# A nanobody against a Mesorhizobium multi-ubiquitin domain-containing protein

The target was a multi-ubiquitin domain-containing protein from Mesorhizobium.

Target sequence: MAKEDHPKFSINIDGVHIEATSESMTGAELKQLAAKDQQYQLFLEGHGHDADRQIGDNEAVTLKNGMHFYTVPPATFG

Starting nanobody, numbered sequentially along the chain: QVQLVESGGGLVQPGGSLRLSCAASGFTIRGYLMTWVRQAPGKGPEWIADIVRKYISYRDDSTKGRFTISRDNAKNTLYLQMTSLKPEDTALYYCTAVKIGANPYDDSGNYRGPGTQVTVSS

All structures and binding outcomes described here were predicted by computation rather than measured.

## CDR2 and the target's acidic loop

The first mutant, Lys54Asn in the binder's CDR2, was expected to reduce affinity relative to the starting design. Lys54 had hydrogen-bonded to the backbone of target Gly46, Gly48 and Asp50 and rested against Ala51 and Asp52, while its own backbone paired with that of Asp52. The mutant could not be placed reliably on the target. Asparagine is short and neutral, and probably could not stand in for an amino group reaching into a loop lined with carbonyl oxygens.

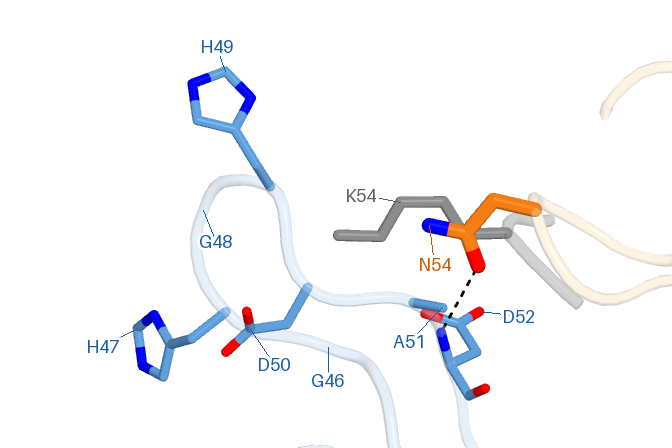
Lys54Asn, with the old side chain in gray, the new one in orange and target residues Gly46 to Asp52 in blue. Dashes in these pictures mark polar contacts in a single prediction; the description keeps to bonds found in a majority of the models.

Next door, Arg53Gly was expected to reduce affinity greatly. The binder's arginine had formed salt bridges with target Glu45 and Asp52 and lain against Tyr70. No dependable complex emerged with glycine, which has no side chain to answer the acidic groups or cover the aromatic ring.

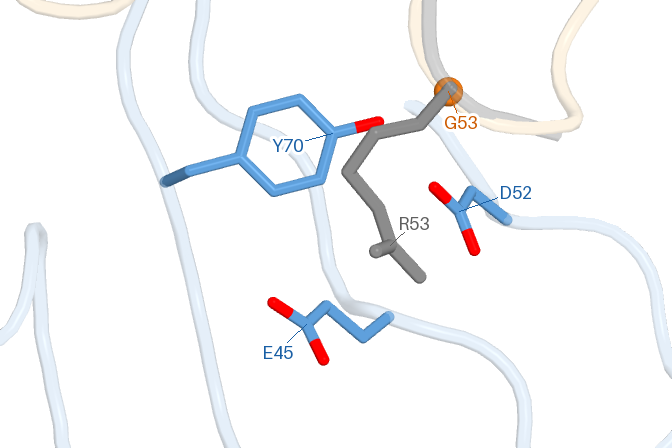
Arg53Gly, overlaid on the earlier design's pose, with target Glu45, Asp52 and Tyr70.

A large loss of affinity was also predicted for Arg53His. Its binding geometry remained uncertain, so the explanation rests on chemistry. Histidine is shorter than arginine and mostly uncharged at neutral pH, which likely made it a poor partner for target Glu45 and Asp52.

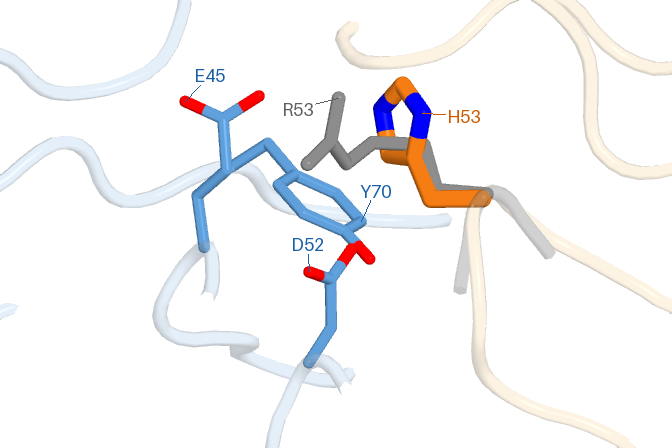
Arg53His beside target Glu45, Asp52 and Tyr70.

Arg53Tyr was likewise expected to reduce affinity sharply, and gave no trustworthy arrangement of the two proteins. Tyrosine could in principle pack against target Tyr70 and donate a hydrogen bond, but it cannot supply a positive charge. Bulk and polarity apparently did not make up for the salt bridges, and the starting design remained the current lead.

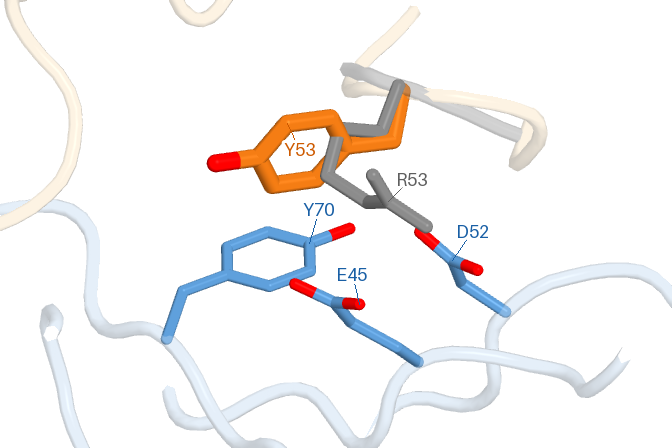
Arg53Tyr, superimposed on the earlier design's pose, with target Glu45, Asp52 and Tyr70.

## CDR3 beside target Tyr40 and Pro73

Ala102Gly, in the binder's CDR3, was expected to enhance affinity. Alanine had touched target Pro73 and used its backbone to hydrogen-bond to target Tyr40. Glycine kept the hydrogen bond and gave up the packing, but binder Pro104 now settled against Pro73, and binder Thr96 met target Phe77. Removing the methyl group, or allowing backbone angles that alanine disfavors, may have let the loop fit more closely. This mutant became the current lead, and Gly102 was carried forward.

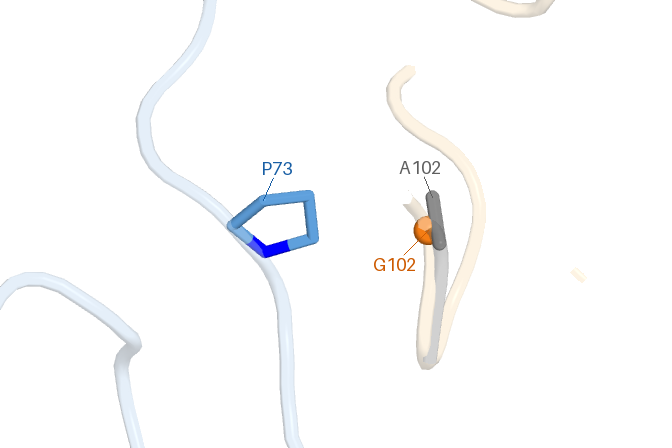
Ala102Gly next to target Pro73.

## In and around the contact faces of CDR2 and CDR3

Made in the new lead, the CDR2 substitution Tyr55Ala was expected to reduce affinity. The tyrosine had spread across the target's Phe43, Asp52, Arg53 and Gln54, hydrogen-bonding to the last of these. Alanine reached only Phe43 and Asp52. Elsewhere, binder Lys54 gained contact with target Gly46, while binder Val98 parted from target Val72 and Ala75. A methyl group seemed able to preserve only part of the ring's packing, and none of its polar role.

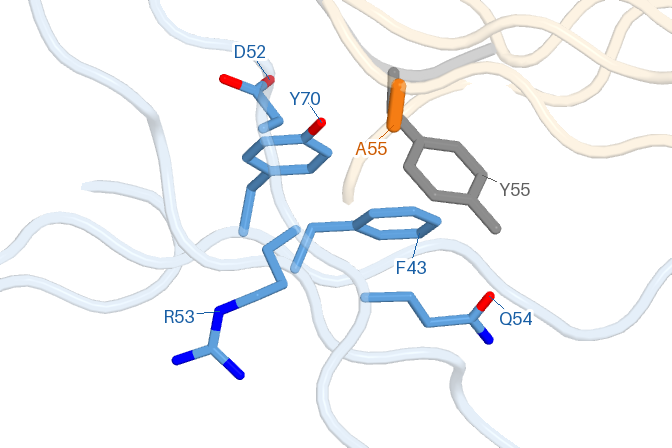
Tyr55Ala among the target's Phe43, Asp52, Arg53, Gln54 and Tyr70.

With Tyr55Gly, the expected reduction in affinity was large, and the model no longer settled on a credible binding mode. Glycine leaves no side chain to meet target Phe43 and may also have loosened the CDR2 backbone. The decline from tyrosine to alanine to glycine suggested that this site rewarded being filled.

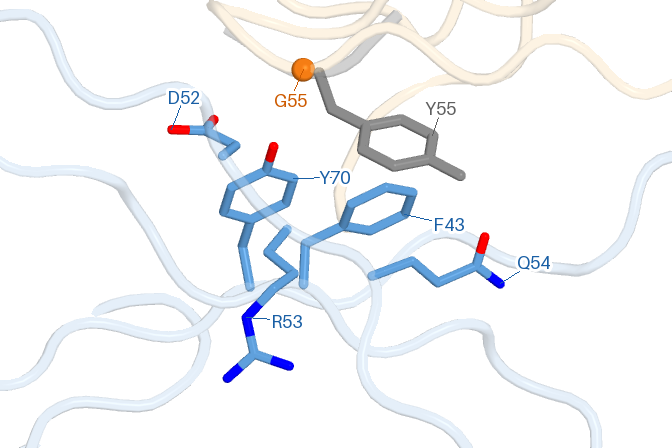
Tyr55Gly with the target's Phe43, Asp52, Arg53, Gln54 and Tyr70.

Tyr58Ile, farther along CDR2, left predicted affinity about the same. Neither tyrosine nor isoleucine made lasting contact with the target, which plausibly explains why this aromatic ring was dispensable when the one at binder position 55 was not. The substitution was not adopted.

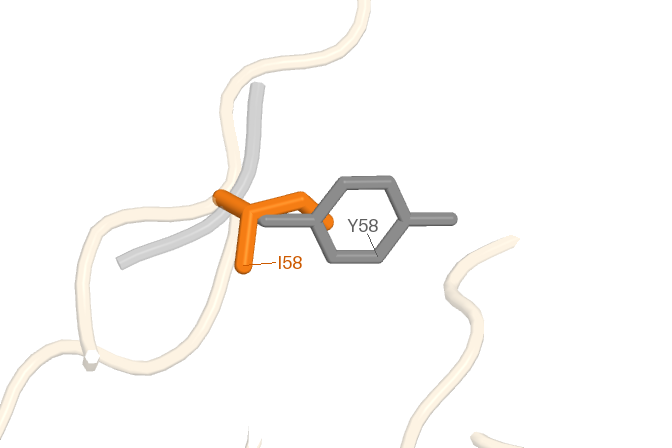
Tyr58Ile, with no target residue near enough to be drawn.

Lys54Phe was expected to reduce affinity severely. In the current lead, the lysine still hydrogen-bonded to the backbone of target Gly46, Gly48 and Asp50, whereas the mutant had no well-defined position on the target. A phenyl ring cannot donate such bonds and might also crowd the loop. That could explain why its predicted cost exceeded that of asparagine, which is at least polar.

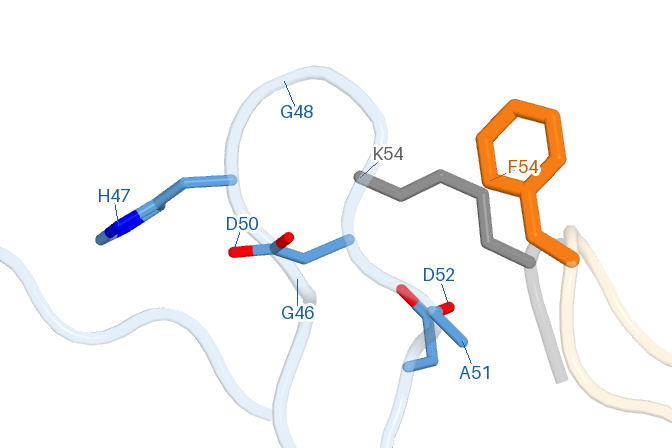
Lys54Phe beside target Gly46, His47, Gly48, Asp50, Ala51 and Asp52.

Near the start of CDR3, Ala97Met brought a steep fall in expected affinity. Contacts did not explain this, since the alanine had no persistent partner on the target and the mutant complex was too uncertain to interpret. One possibility is that a larger side chain at the base of the loop disturbed the shape in which CDR3 was presented.

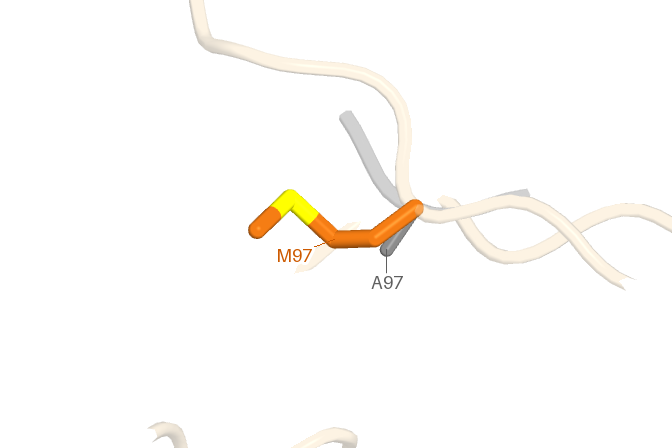
Ala97Met, overlaid on the earlier design's pose, with no target residue close enough to show.

Back in CDR2, Arg53Leu was expected to reduce affinity substantially. The current lead's arginine formed a salt bridge with target Glu45 and leaned on Tyr70, but the leucine mutant could not be positioned with confidence. Leucine mimics the hydrocarbon part of arginine without the charged tip, so the result again pointed to a need for charge and reach.

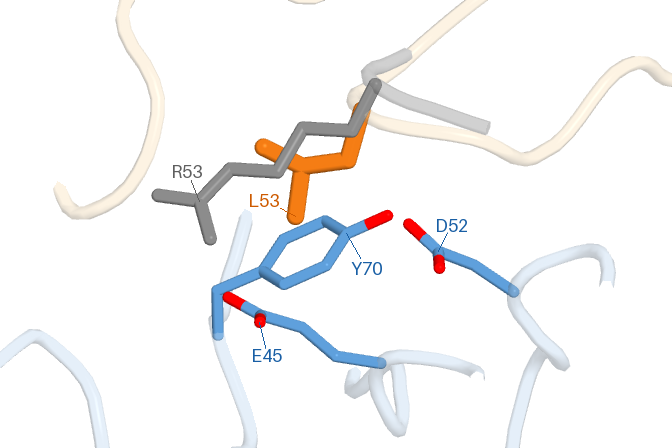
Arg53Leu, placed on the earlier design's pose, with target Glu45, Asp52 and Tyr70.

Predicted affinity dropped a long way with Gly102Ser in CDR3. Serine preserved the backbone hydrogen bond to target Tyr40, and the losses appeared elsewhere: binder Thr96 came away from target Phe77, and binder Val98 from target Ala75. Since alanine had also fared worse than glycine, even a small side chain here seemed to interfere with the seating of the loop.

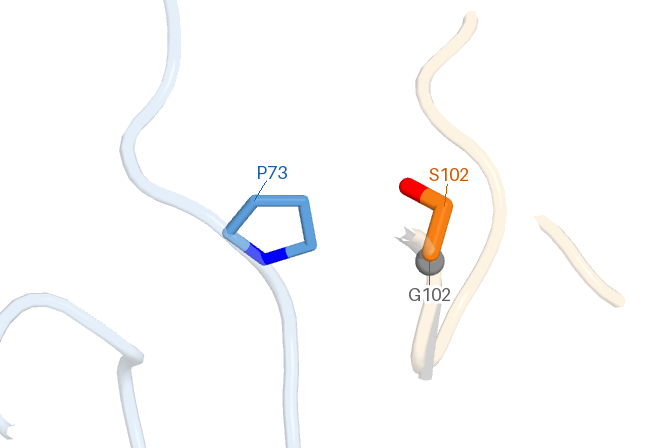
Gly102Ser next to target Pro73.

## CDR3 and the target's C-terminal tail

Val98Ile was expected to have little effect on affinity. The binder's valine sat against target Val72, Pro73 and Ala75, and isoleucine met the same residues. This nonpolar patch apparently had room for an extra carbon but offered no clear return for it, so the current lead kept valine.

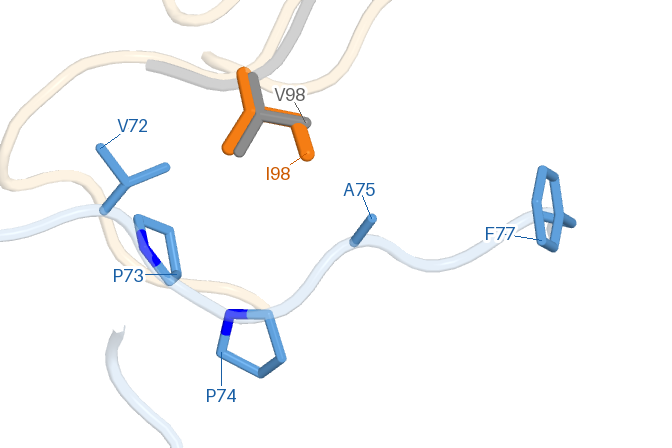
Val98Ile with target Val72, Pro73, Pro74, Ala75 and Phe77.

Asn110Gln, toward the end of CDR3, was expected to enhance affinity greatly. Asparagine had only grazed target Thr76. Glutamine hydrogen-bonded to the backbone of target Pro74 and Thr76 and to the Thr76 side chain, and it lay against Ala75 and Phe77. The binder's framework residue Arg112 also came into contact with Phe77.

The two side chains end in the same amide, so the likely difference was reach. An additional methylene group could bring that amide close enough to engage the polar groups along the target's tail. This mutant, carrying both Gly102 and Gln110, became the current lead.

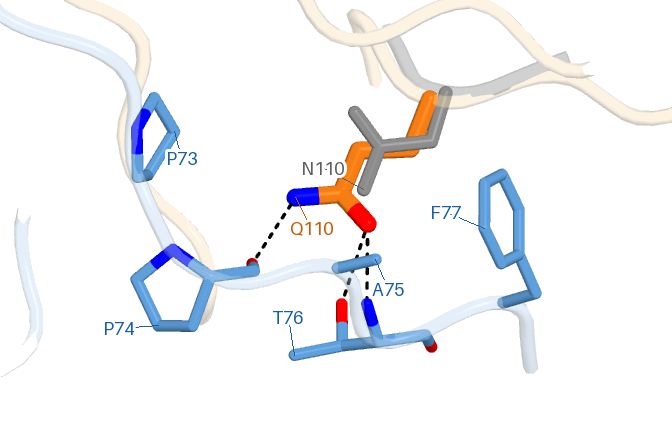
Asn110Gln alongside target residues Pro73 to Phe77.

## Across the three CDRs

No appreciable change in affinity was predicted for Tyr105Asn in CDR3. The tyrosine had merely brushed target Asp37, and asparagine found no stable partner. Position 105 appeared to lie at the margin of the interface, where a large ring and a small amide served about equally. The current lead was unchanged.

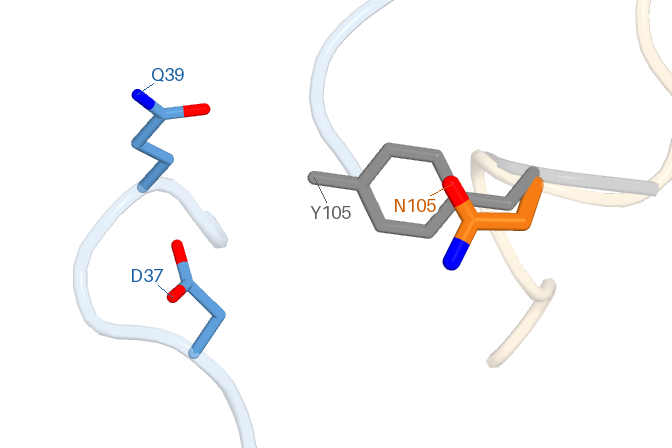
Tyr105Asn near target Asp37 and Gln39.

In CDR2, Lys54Gln was expected to reduce affinity. The binder's glutamine retained the hydrogen bond to the backbone of target Asp50, the contact with Ala51 and the bonds from its own backbone to Asp52. It lost the hydrogen bonds to Gly46 and Gly48, along with the packing against Asp52. A neutral amide thus seemed to satisfy only part of the target loop. Together with the asparagine and phenylalanine mutants, this suggested that lysine's length and charged tip let it engage several backbone carbonyls at once.

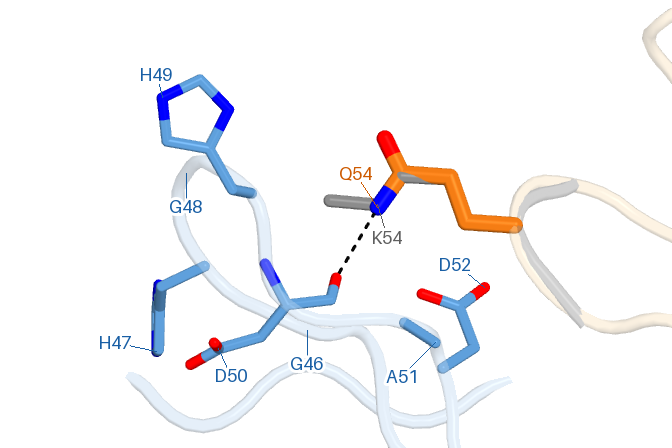
Lys54Gln beside the target loop from Gly46 to Asp52.

The CDR1 substitution Leu33Lys was roughly neutral for expected affinity. Like leucine, lysine rested on target Val72, and it added a hydrogen bond to target Gln41. Contacts also shifted in CDR2: the backbone of binder Val52 gained a hydrogen bond to target Tyr70, and binder Lys54 formed a salt bridge with target Asp52. Meanwhile, binder Arg53 lost its own salt bridge to Asp52 and its packing against Glu45 and Asp52. The gains and losses may have offset one another, and leucine was retained.

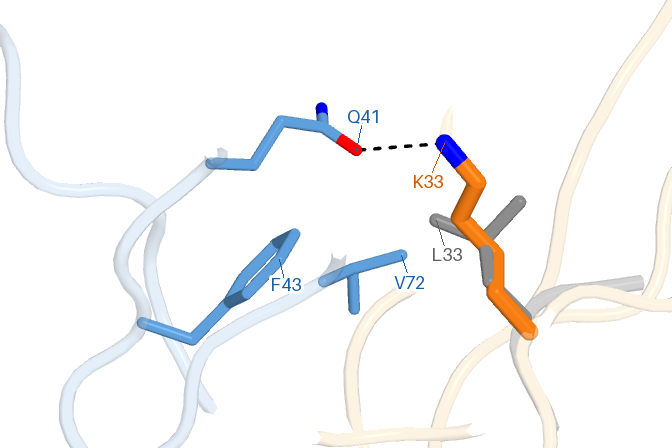
Leu33Lys with target Gln41, Phe43 and Val72.

Arg53Gly, now made in the lead carrying Gly102 and Gln110, was again expected to reduce affinity drastically. It removed the side chain that paired with target Glu45 and Asp52 and covered Tyr70, and no convincing complex remained. The added CDR3 contacts apparently could not compensate for the loss of this CDR2 residue.

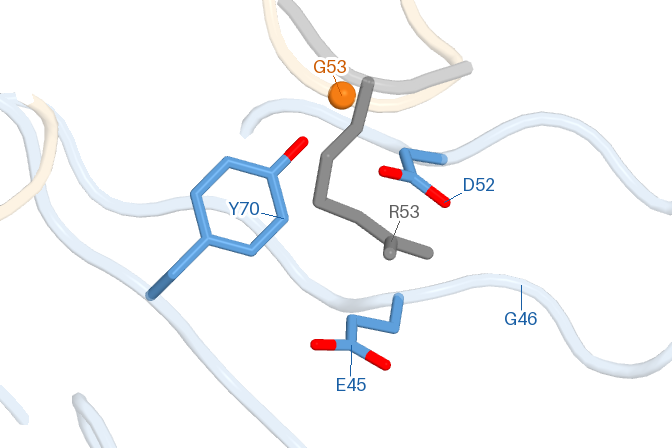
Arg53Gly, overlaid on the earlier design's pose, with target Glu45, Gly46, Asp52 and Tyr70.

For Ala97Val in CDR3, a large reduction in affinity was expected. The alanine made only glancing contact with target Phe77, too little to account for the result, and the mutant's placement was unresolved. Branched valine and flexible methionine had now both fared poorly, which suggested that space at the base of the loop was tight. The current lead kept alanine.

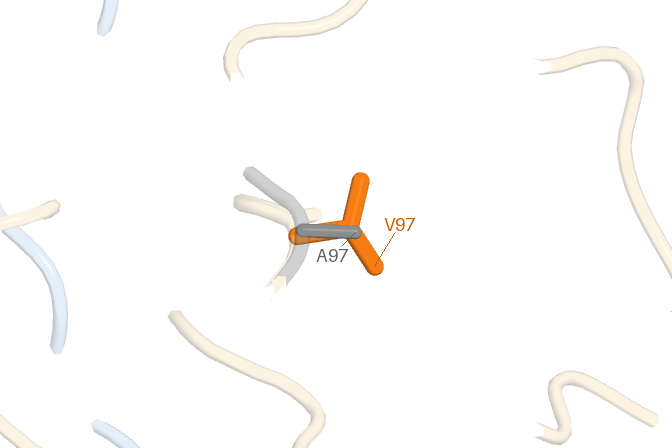
Ala97Val, superimposed on the earlier design's pose, with no target residue near enough to appear.

## The interface as a whole

The best design overall combined Ala102Gly and Asn110Gln, and was expected to have much greater affinity than the starting nanobody. Its interface was modelled with confidence.

Final sequence: QVQLVESGGGLVQPGGSLRLSCAASGFTIRGYLMTWVRQAPGKGPEWIADIVRKYISYRDDSTKGRFTISRDNAKNTLYLQMTSLKPEDTALYYCTAVKIGGNPYDDSGQYRGPGTQVTVSS

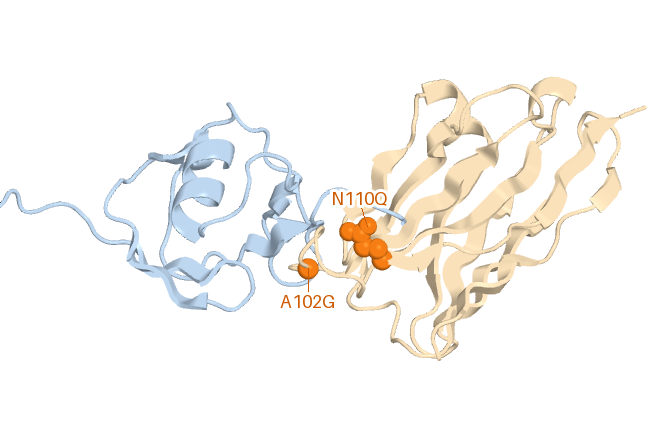
The whole final complex, with the target in pale blue, the binder in pale orange and the substitutions Ala102Gly and Asn110Gln as orange spheres.

Around the target's acidic loop, the predictions favored long, positively charged side chains in CDR2. Binder Arg53 paired with target Glu45 and Asp52 while lying against Tyr70, and binder Lys54 bonded to the loop's backbone. Beside them, binder Tyr55 supplied a ring to meet target Phe43 and a hydrogen bond to target Gln54. Every replacement tried at these positions lowered predicted affinity.

In CDR3, the predictions favored glutamine at position 110, with an amide long enough to reach target Pro74 and Thr76, and glycine at position 102, where the backbone bonded to target Tyr40. Either valine or isoleucine at binder position 98 suited the nonpolar surface around target Val72 and Pro73. Binder Val52 and Ile100 also met target Tyr70, and binder Gly101 paired with the backbone of target Thr71, although no mutant tested their importance.

The changes to avoid, by these predictions, were neutral residues at binder positions 53 and 54, truncation of Tyr55, enlargement of Ala97 and addition of a side chain at position 102. Positions 33, 58 and 105 each tolerated the one substitution tried, without a clear gain in expected affinity.